Side-chain swaps in a minibinder against a nucleotidyltransferase domain

The target is a polymerase beta nucleotidyltransferase domain-containing protein from Methanomassiliicoccales.

Target sequence: MALAIRSNENVSRLADAVLPLVSKYHIEKVWLFGSRARGTEHESSDFDVCILPSEQFSFSDYYYFEKELSEILNSEVHVMTRGALESEHDQFYNNVVRDEVLVYG

Starting binder: MSEKELEFYKYRKFEKSLIKARRIIRRELRASGNKAEYSEEELEKIANKAVEAFKKEVEDLVTEEELEWIRKKALYEAKKMAQ

This is the structural model for those sequences.
Amino acid sequence: MALAIRSNENVSRLADAVLPLVSKYHIEKVWLFGSRARGTEHESSDFDVCILPSEQFSFSDYYYFEKELSEILNSEVHVMTRGALESEHDQFYNNVVRDEVLVYG
Amino acid sequence: MSEKELEFYKYRKFEKSLIKARRIIRRELRASGNKAEYSEEELEKIANKAVEAFKKEVEDLVTEEELEWIRKKALYEAKKMAQ
């Protein structure tokens, strides 16, 4: 239901946090997944984040994006790339695509 | 090679190594019996085996701090796949 999705504060928190970073770090799309996307998280739960980077994306961008995003959210953040996610359509992949919410792009 | 091209090369190498690490982690979880619960220490051992498989290929391309970050990402992957 659209209203239930809009009431998920994790989605809006992540969207707001990434907005100033996506140009700086060459990121085309960002998704939230995991417990925070499902609304089943603990207060201390990680933010599970998937990104689609652009061709300009560097290792430095990856490292500092995750680090800076974690600082903004005051939470553990784990970023994976869409390429890594799509590399194998296993149960983990199925769980991510079942739960994922596009927050930027 | 420009700095930008070197950084993109490092990223591609890192991404391929993480893909390999996920496969190693899956193999190790299966070899240990696909337990319902793993201790933090058990998951660290599995993650470290995964990192060692590509360490020679990436350690020339990354700092010690970045290598530790790679190890933490492997631990994260092990935790997620063990559920």
């Amino acid at each position: 239901m659209a209203l239930a999705i809009r009431s998920n504060e994790n989605v809006s928190r992540l969207a707001d946090a990434v907005l100033p970073l996506v140009s700086k770090y060459h990121i085309e799309k960002v998704w939230l997944f995991g417990s925070r996307a499902r609304g089943t998280e603990h207060e201390s739960s990680d933010f599970d984040v998937c990104i689609l980077p652009s061709e300009q994306f560097s290792f430095s961008d990856y490292y500092y994006f995750e680090k800076e995003l974690s600082e903004i959210l005051n939470s553990e953040v784990h970023v994976m790339t869409r390429g890594a996610l799509e590399s194998e359509h296993d149960q983990f992949y199925n769980n991510v695509v079942r739960d994922e919410v596009l927050v930027y792009g | 090679m420009s700095e930008k091209e070197l950084e993109f090369y490092k990223y591609r190498k890192f991404e391929k190594s993480l893909i390999k690490a996920r496969r190693i982690i899956r193999r190790e979880l299966r070899a240990s019996g696909n337990k319902a619960e793993y201790s933090e220490e058990e998951l660290e051992k599995i993650a470290n085996k995964a990192v060692e498989a590509f360490k020679k290929e990436v350690e020339d391309l990354v700092t010690e701090e970045e290598l530790e970050w790679i190890r933490k990402k492997a631990l994260y992957e092990a935790k997620k796949m063990a559920q």

Every structure and outcome here is computed, not measured in an assay.

1. With F14N, the binder is predicted to hold the target more firmly than the starting design does. In binder helix 1, Phe14 lies against target Phe59 and Tyr62, while Asn14 keeps only Phe59. Binder Leu18 now reaches Phe59 too, so the smaller residue may let the helix settle better. This design becomes the parent.

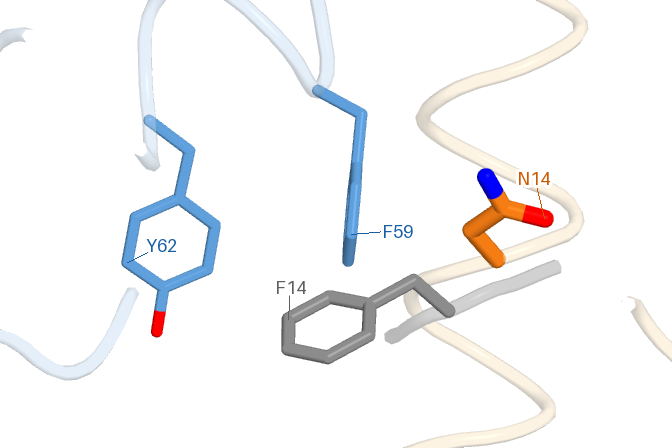
F14N beside target Phe59 and Tyr62, with the old side chain gray, the new one orange and target residues blue. These views use one predicted model apiece and draw its polar contacts as dashes; the description keeps to bonds found in a majority of the models.

2. E77V leaves the modelled hold far tighter than the parent's. Glu77, in binder helix 3, hydrogen-bonds to target His78, whereas Val77 has no steady partner here. Elsewhere, binder Glu7 gains hydrogen bonds to target Ser60. Perhaps one hydrogen bond does not repay the cost of partly burying a charge. Val77 is carried forward with Asn14.

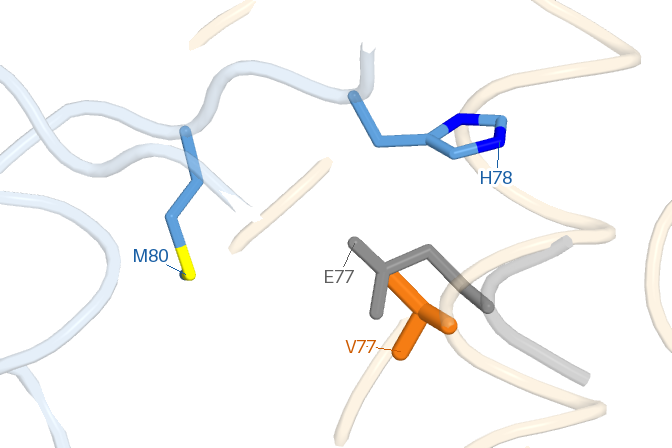
E77V with target His78 and Met80.

3. Here N14F lowers predicted binding. The restored ring regains target Tyr62, but binder Glu7 loses a hydrogen bond to target Ser60, and binder Glu15 stops resting on target Thr81. The extra bulk seems to cost contacts along helix 1, and the parent keeps Asn14.

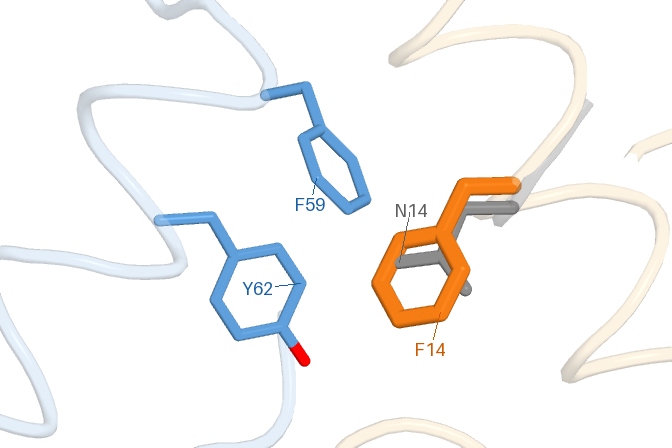
N14F with target Phe59 and Tyr62.

4. For E15M+R27E, the predicted call is reduced binding. Binder Glu15 hydrogen-bonds to target Thr81; methionine gives that up and leans on target Tyr62. Binder position 27 makes no lasting contact either way. The lost bond is the likelier cause, though this pair cannot settle it. Neither swap is kept.

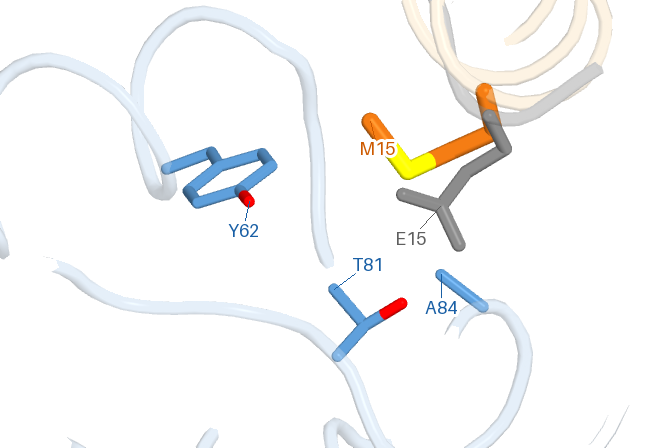
E15M with target Tyr62, Thr81 and Ala84.

5. What E15M alone does to computed binding is reduce it, so the parent stands. Met15 touches target Phe59, Tyr62 and Thr81, yet the Thr81 hydrogen bond goes, as do those from binder Glu7 to target Ser60. Added greasy contact apparently cannot replace these polar links.

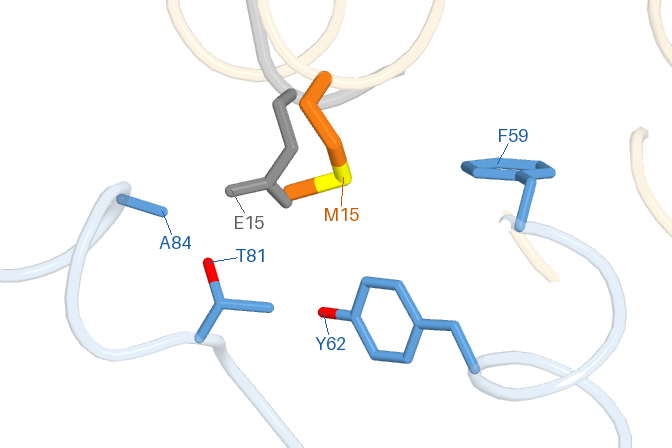
E15M with target Phe59, Tyr62, Thr81 and Ala84.

6. With N14F+R30I, the binder is expected to grip less firmly, and the pair is dropped. Phe14 again reaches target Tyr62 while binder Glu15 loses its packing against target Thr81. Binder position 30 has no stable contact as either residue. N14F already loses by itself, and R30I does not rescue it.

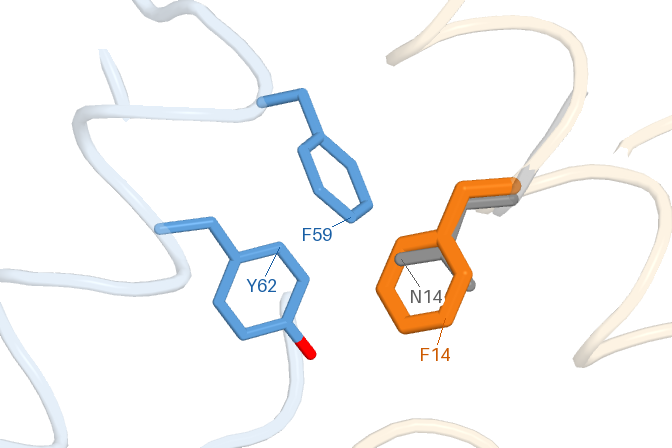
N14F beside target Phe59 and Tyr62.

7. E65T leaves the predicted hold looser, so Glu65 stays in binder helix 3. Both side chains only graze target Tyr63, although neighbouring binder Glu66 loses its contact with that ring. The contacts explain little; threonine's branched side chain may simply suit a helix less well.

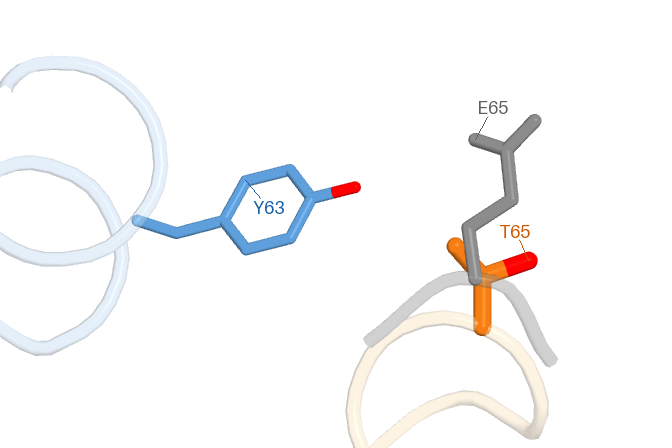
E65T with target Tyr63.

8. Here R22E+E65W sharply lowers modelled binding and is discarded. Arg22, in binder helix 1, hydrogen-bonds to the target backbone at Ala84, Leu85 and Glu88, pairs with Asp90 and lies on Phe92. Glu22 merely brushes target Met80 and Ala84, while Trp65 settles against target Tyr63. An acid near an acidic loop is plausibly repelled, but neither swap is tested alone.

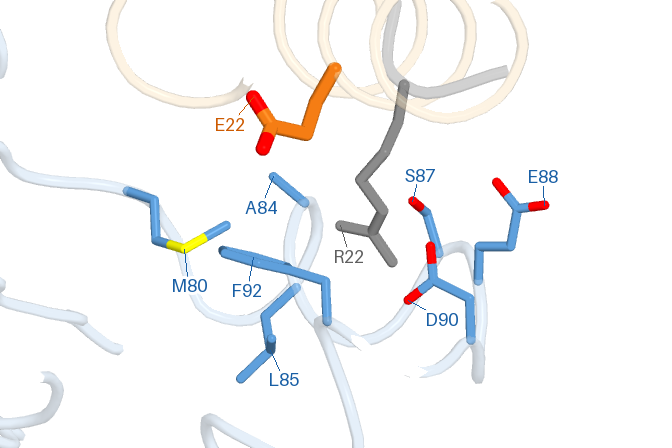
R22E with target Ala84, Leu85, Glu88, Asp90 and Phe92.

9. For R27E alone, the prediction is essentially unchanged binding, and the parent stays. Neither residue at this helix 1 position engages the target steadily. That fits E15M being responsible for the loss in design 4.

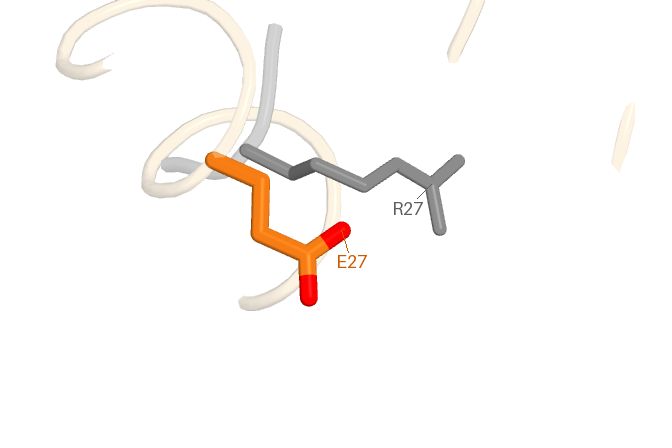
R27E, with no target residue near enough to draw.

10. What K73V does to predicted binding is cut it heavily. From binder helix 3, Lys73 forms a salt bridge with target Glu66, hydrogen-bonds to the backbone of target Val79 and lies along target Tyr62. Valine, short and uncharged, does none of this, which probably explains the drop. The parent keeps its lysine.

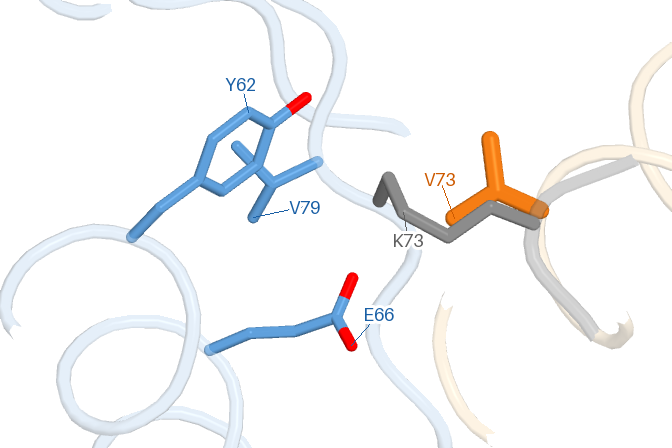
K73V with target Tyr62, Glu66 and Val79.

11. With W69I, the modelled binder holds on far less firmly. Trp69, in binder helix 3, spans target Phe59, Tyr62, Tyr63 and Glu66 and hydrogen-bonds to that glutamate. Isoleucine retains only Tyr63, presumably being too small to cover this aromatic patch, and is not kept.

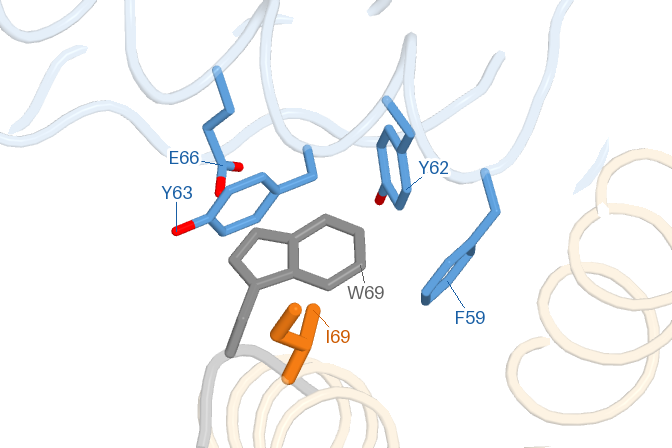
W69I with target Phe59, Tyr62, Tyr63 and Glu66.

12. K10Y leaves the computed hold far looser, and the parent is unchanged. Both residues touch target Phe59 from helix 1, but with tyrosine present, binder Tyr11 loses Phe59 and binder Glu7 loses its bonds to target Ser60. The ring may crowd a spot that flexible lysine fits.

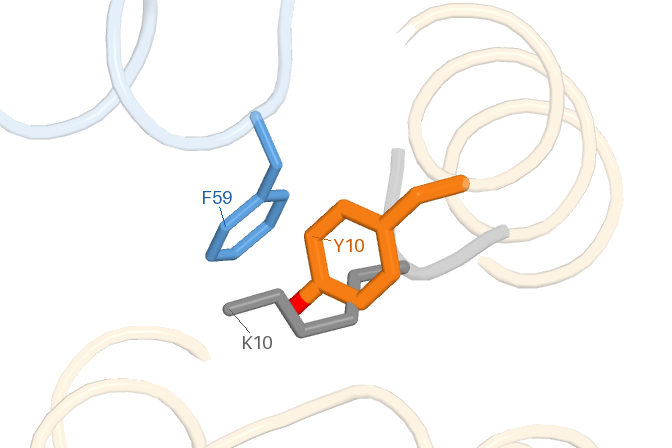
K10Y with target Phe59.

13. Here E7A+R22K greatly lowers predicted binding and is set aside. Ala7 cannot make the glutamate's hydrogen bonds to target Ser60, and of the arginine's network Lys22 keeps only the backbone bond to target Ala84. Helix 1 loses attachments at two distant points, so the blame cannot be divided.

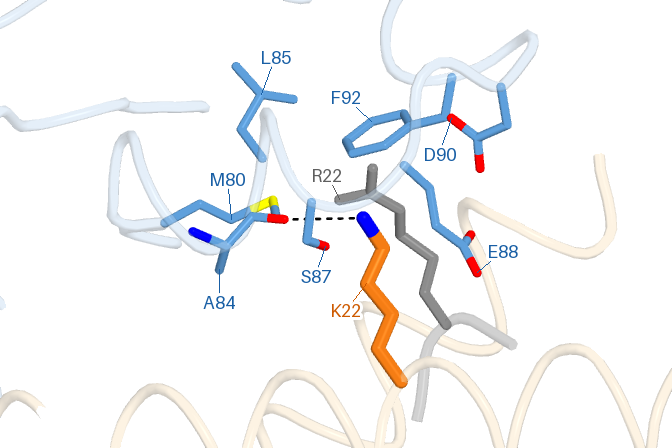
R22K with target Ala84, Leu85, Glu88, Asp90 and Phe92.

14. For W69Y, the predicted call is much weaker binding, so Trp69 stays. Tyrosine preserves the hydrogen bond to target Glu66 and the contact with target Tyr63, but misses Phe59 and Tyr62. Together with W69I, this suggests that the breadth of tryptophan's double ring is what matters.

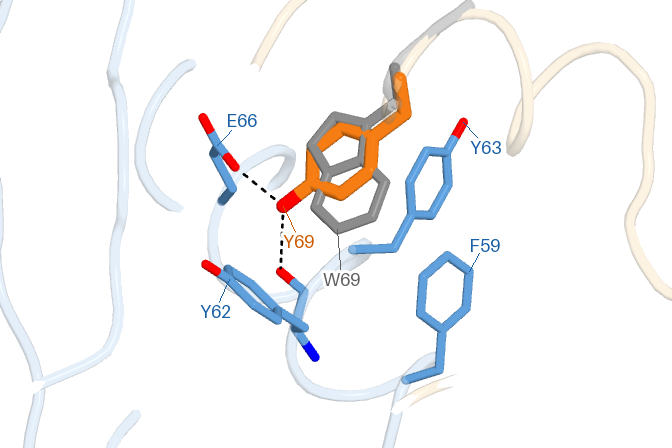
W69Y with target Phe59, Tyr62, Tyr63 and Glu66.

15. What E66Y does to modelled binding is reduce it steeply. The binder's own Glu66, in helix 3, sits against target Phe59 and Tyr63; tyrosine keeps only Phe59. Binder Trp69 also stops packing against target Glu66, so the ring may disturb its neighbours. The swap is dropped.

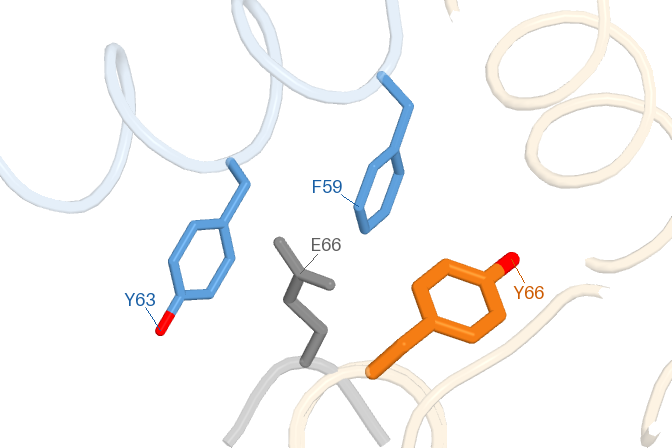
E66Y with target Phe59 and Tyr63.

16. With R22K+Y76R, the binder is predicted to hold far less firmly, and the parent stands. Lys22 again keeps just the bond to target Ala84. In helix 3, Tyr76 hydrogen-bonds to target Asp48, whereas Arg76 forms salt bridges with target Asp46 and Asp48; both touch target His78. The new charge pairs do not save the design, and either swap could be at fault.

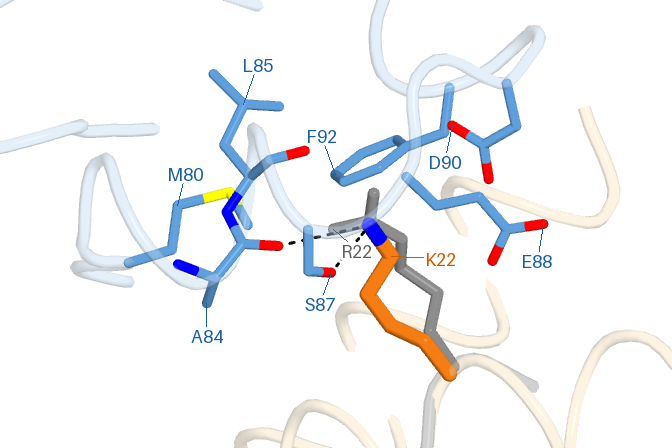
R22K beside target Ala84, Leu85, Glu88, Asp90 and Phe92.

17. R23M+E66F leaves the expected hold far looser, and neither swap is kept. In helix 1, Met23 gives up the arginine's salt bridge to target Glu88. Phe66 loses target Tyr63, just as Tyr66 does. That echo casts suspicion on the ring, though the missing bridge may contribute.

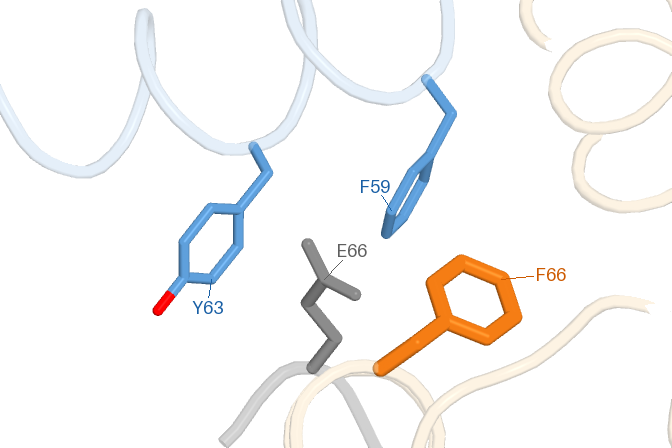
E66F with target Phe59 and Tyr63.

18. Here N14S keeps predicted binding about steady, and the parent retains Asn14. Serine touches target Phe59 as asparagine does. The position appears to favor a small polar side chain without needing the amide in particular.

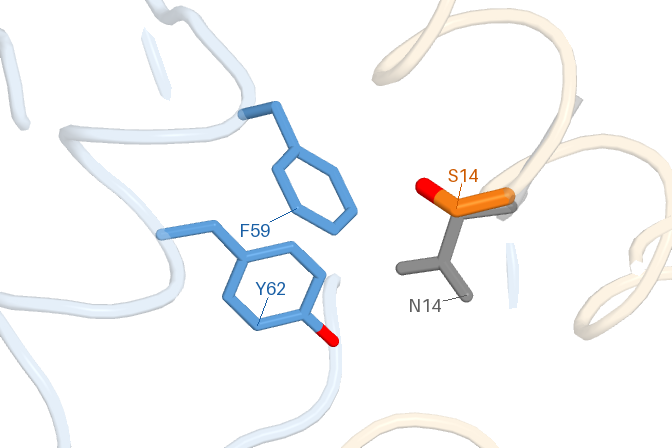
N14S with target Phe59 and Tyr62.

19. For R22M+V51Y, the predicted call is enhanced binding, and both swaps are kept. Met22 gives up the arginine's polar network and only skims target Met80, Ala84 and Phe92, while binder Arg26 gains contact with target Glu88 and Asp90. Position 51, in binder helix 2, has no steady target contact before or after. Arg26 may cover the acidic loop in place of Arg22, or Tyr51 may adjust the fold, but neither swap can be credited alone.

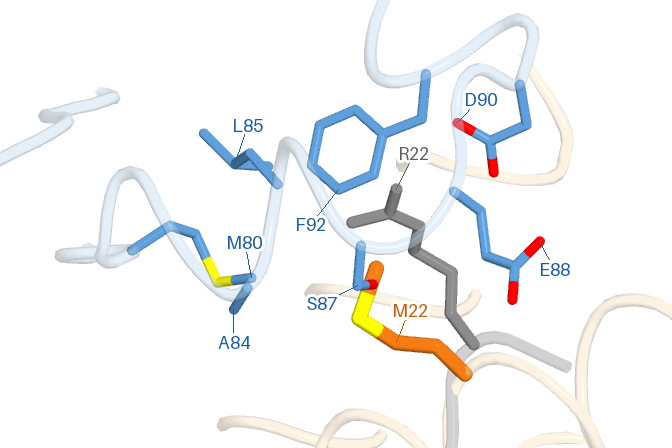
R22M with target Met80, Ala84, Glu88, Asp90 and Phe92.

The best design overall is number 19, carrying F14N+R22M+V51Y+E77V. It is predicted to bind far better than the start, with a confidently modelled interface.

Final sequence: MSEKELEFYKYRKNEKSLIKAMRIIRRELRASGNKAEYSEEELEKIANKAYEAFKKEVEDLVTEEELEWIRKKALYVAKKMAQ

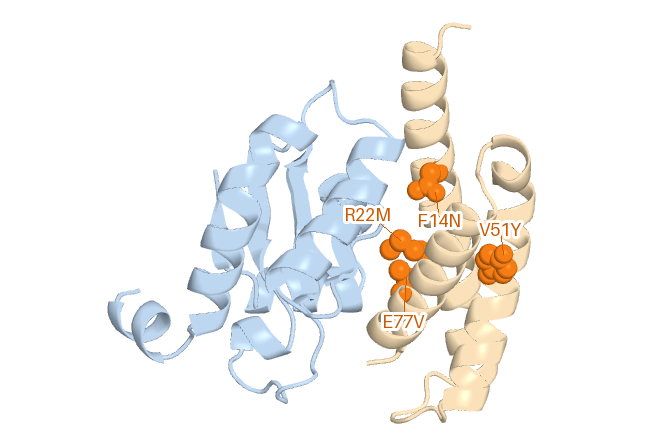
The final complex, with the target pale blue, the binder pale orange and side chains that differ from the start as orange spheres.

The predictions favor a binder that covers the target's aromatic patch of Phe59, Tyr62 and Tyr63 and anchors its edges with polar bonds. On binder helix 3, that means the broad ring of Trp69 and the long, positive Lys73, both bonded to target Glu66. Glutamates are preferred at binder positions 65 and 66, and valine at 77, which rests on target Met80 in the final complex.

On binder helix 1, they favor flexible Lys10, a small polar residue at 14, and Glu15 bonded to target Thr81. Binder Glu7, Arg23 and Tyr76 look worth keeping for target Ser60, Glu88 and Asp48 respectively, though each is changed only in a pair. Methionine at binder position 22 does well alongside Tyr51, while the pairs containing lysine or glutamate there fare badly.

The changes to avoid in the binder are aromatic rings at 10, 14 and 66, smaller side chains at 69 and 73, methionine at 15 and threonine at 65. Although this face of the target is rich in aromatics, crowding more rings around its Phe59 consistently lowers predicted binding.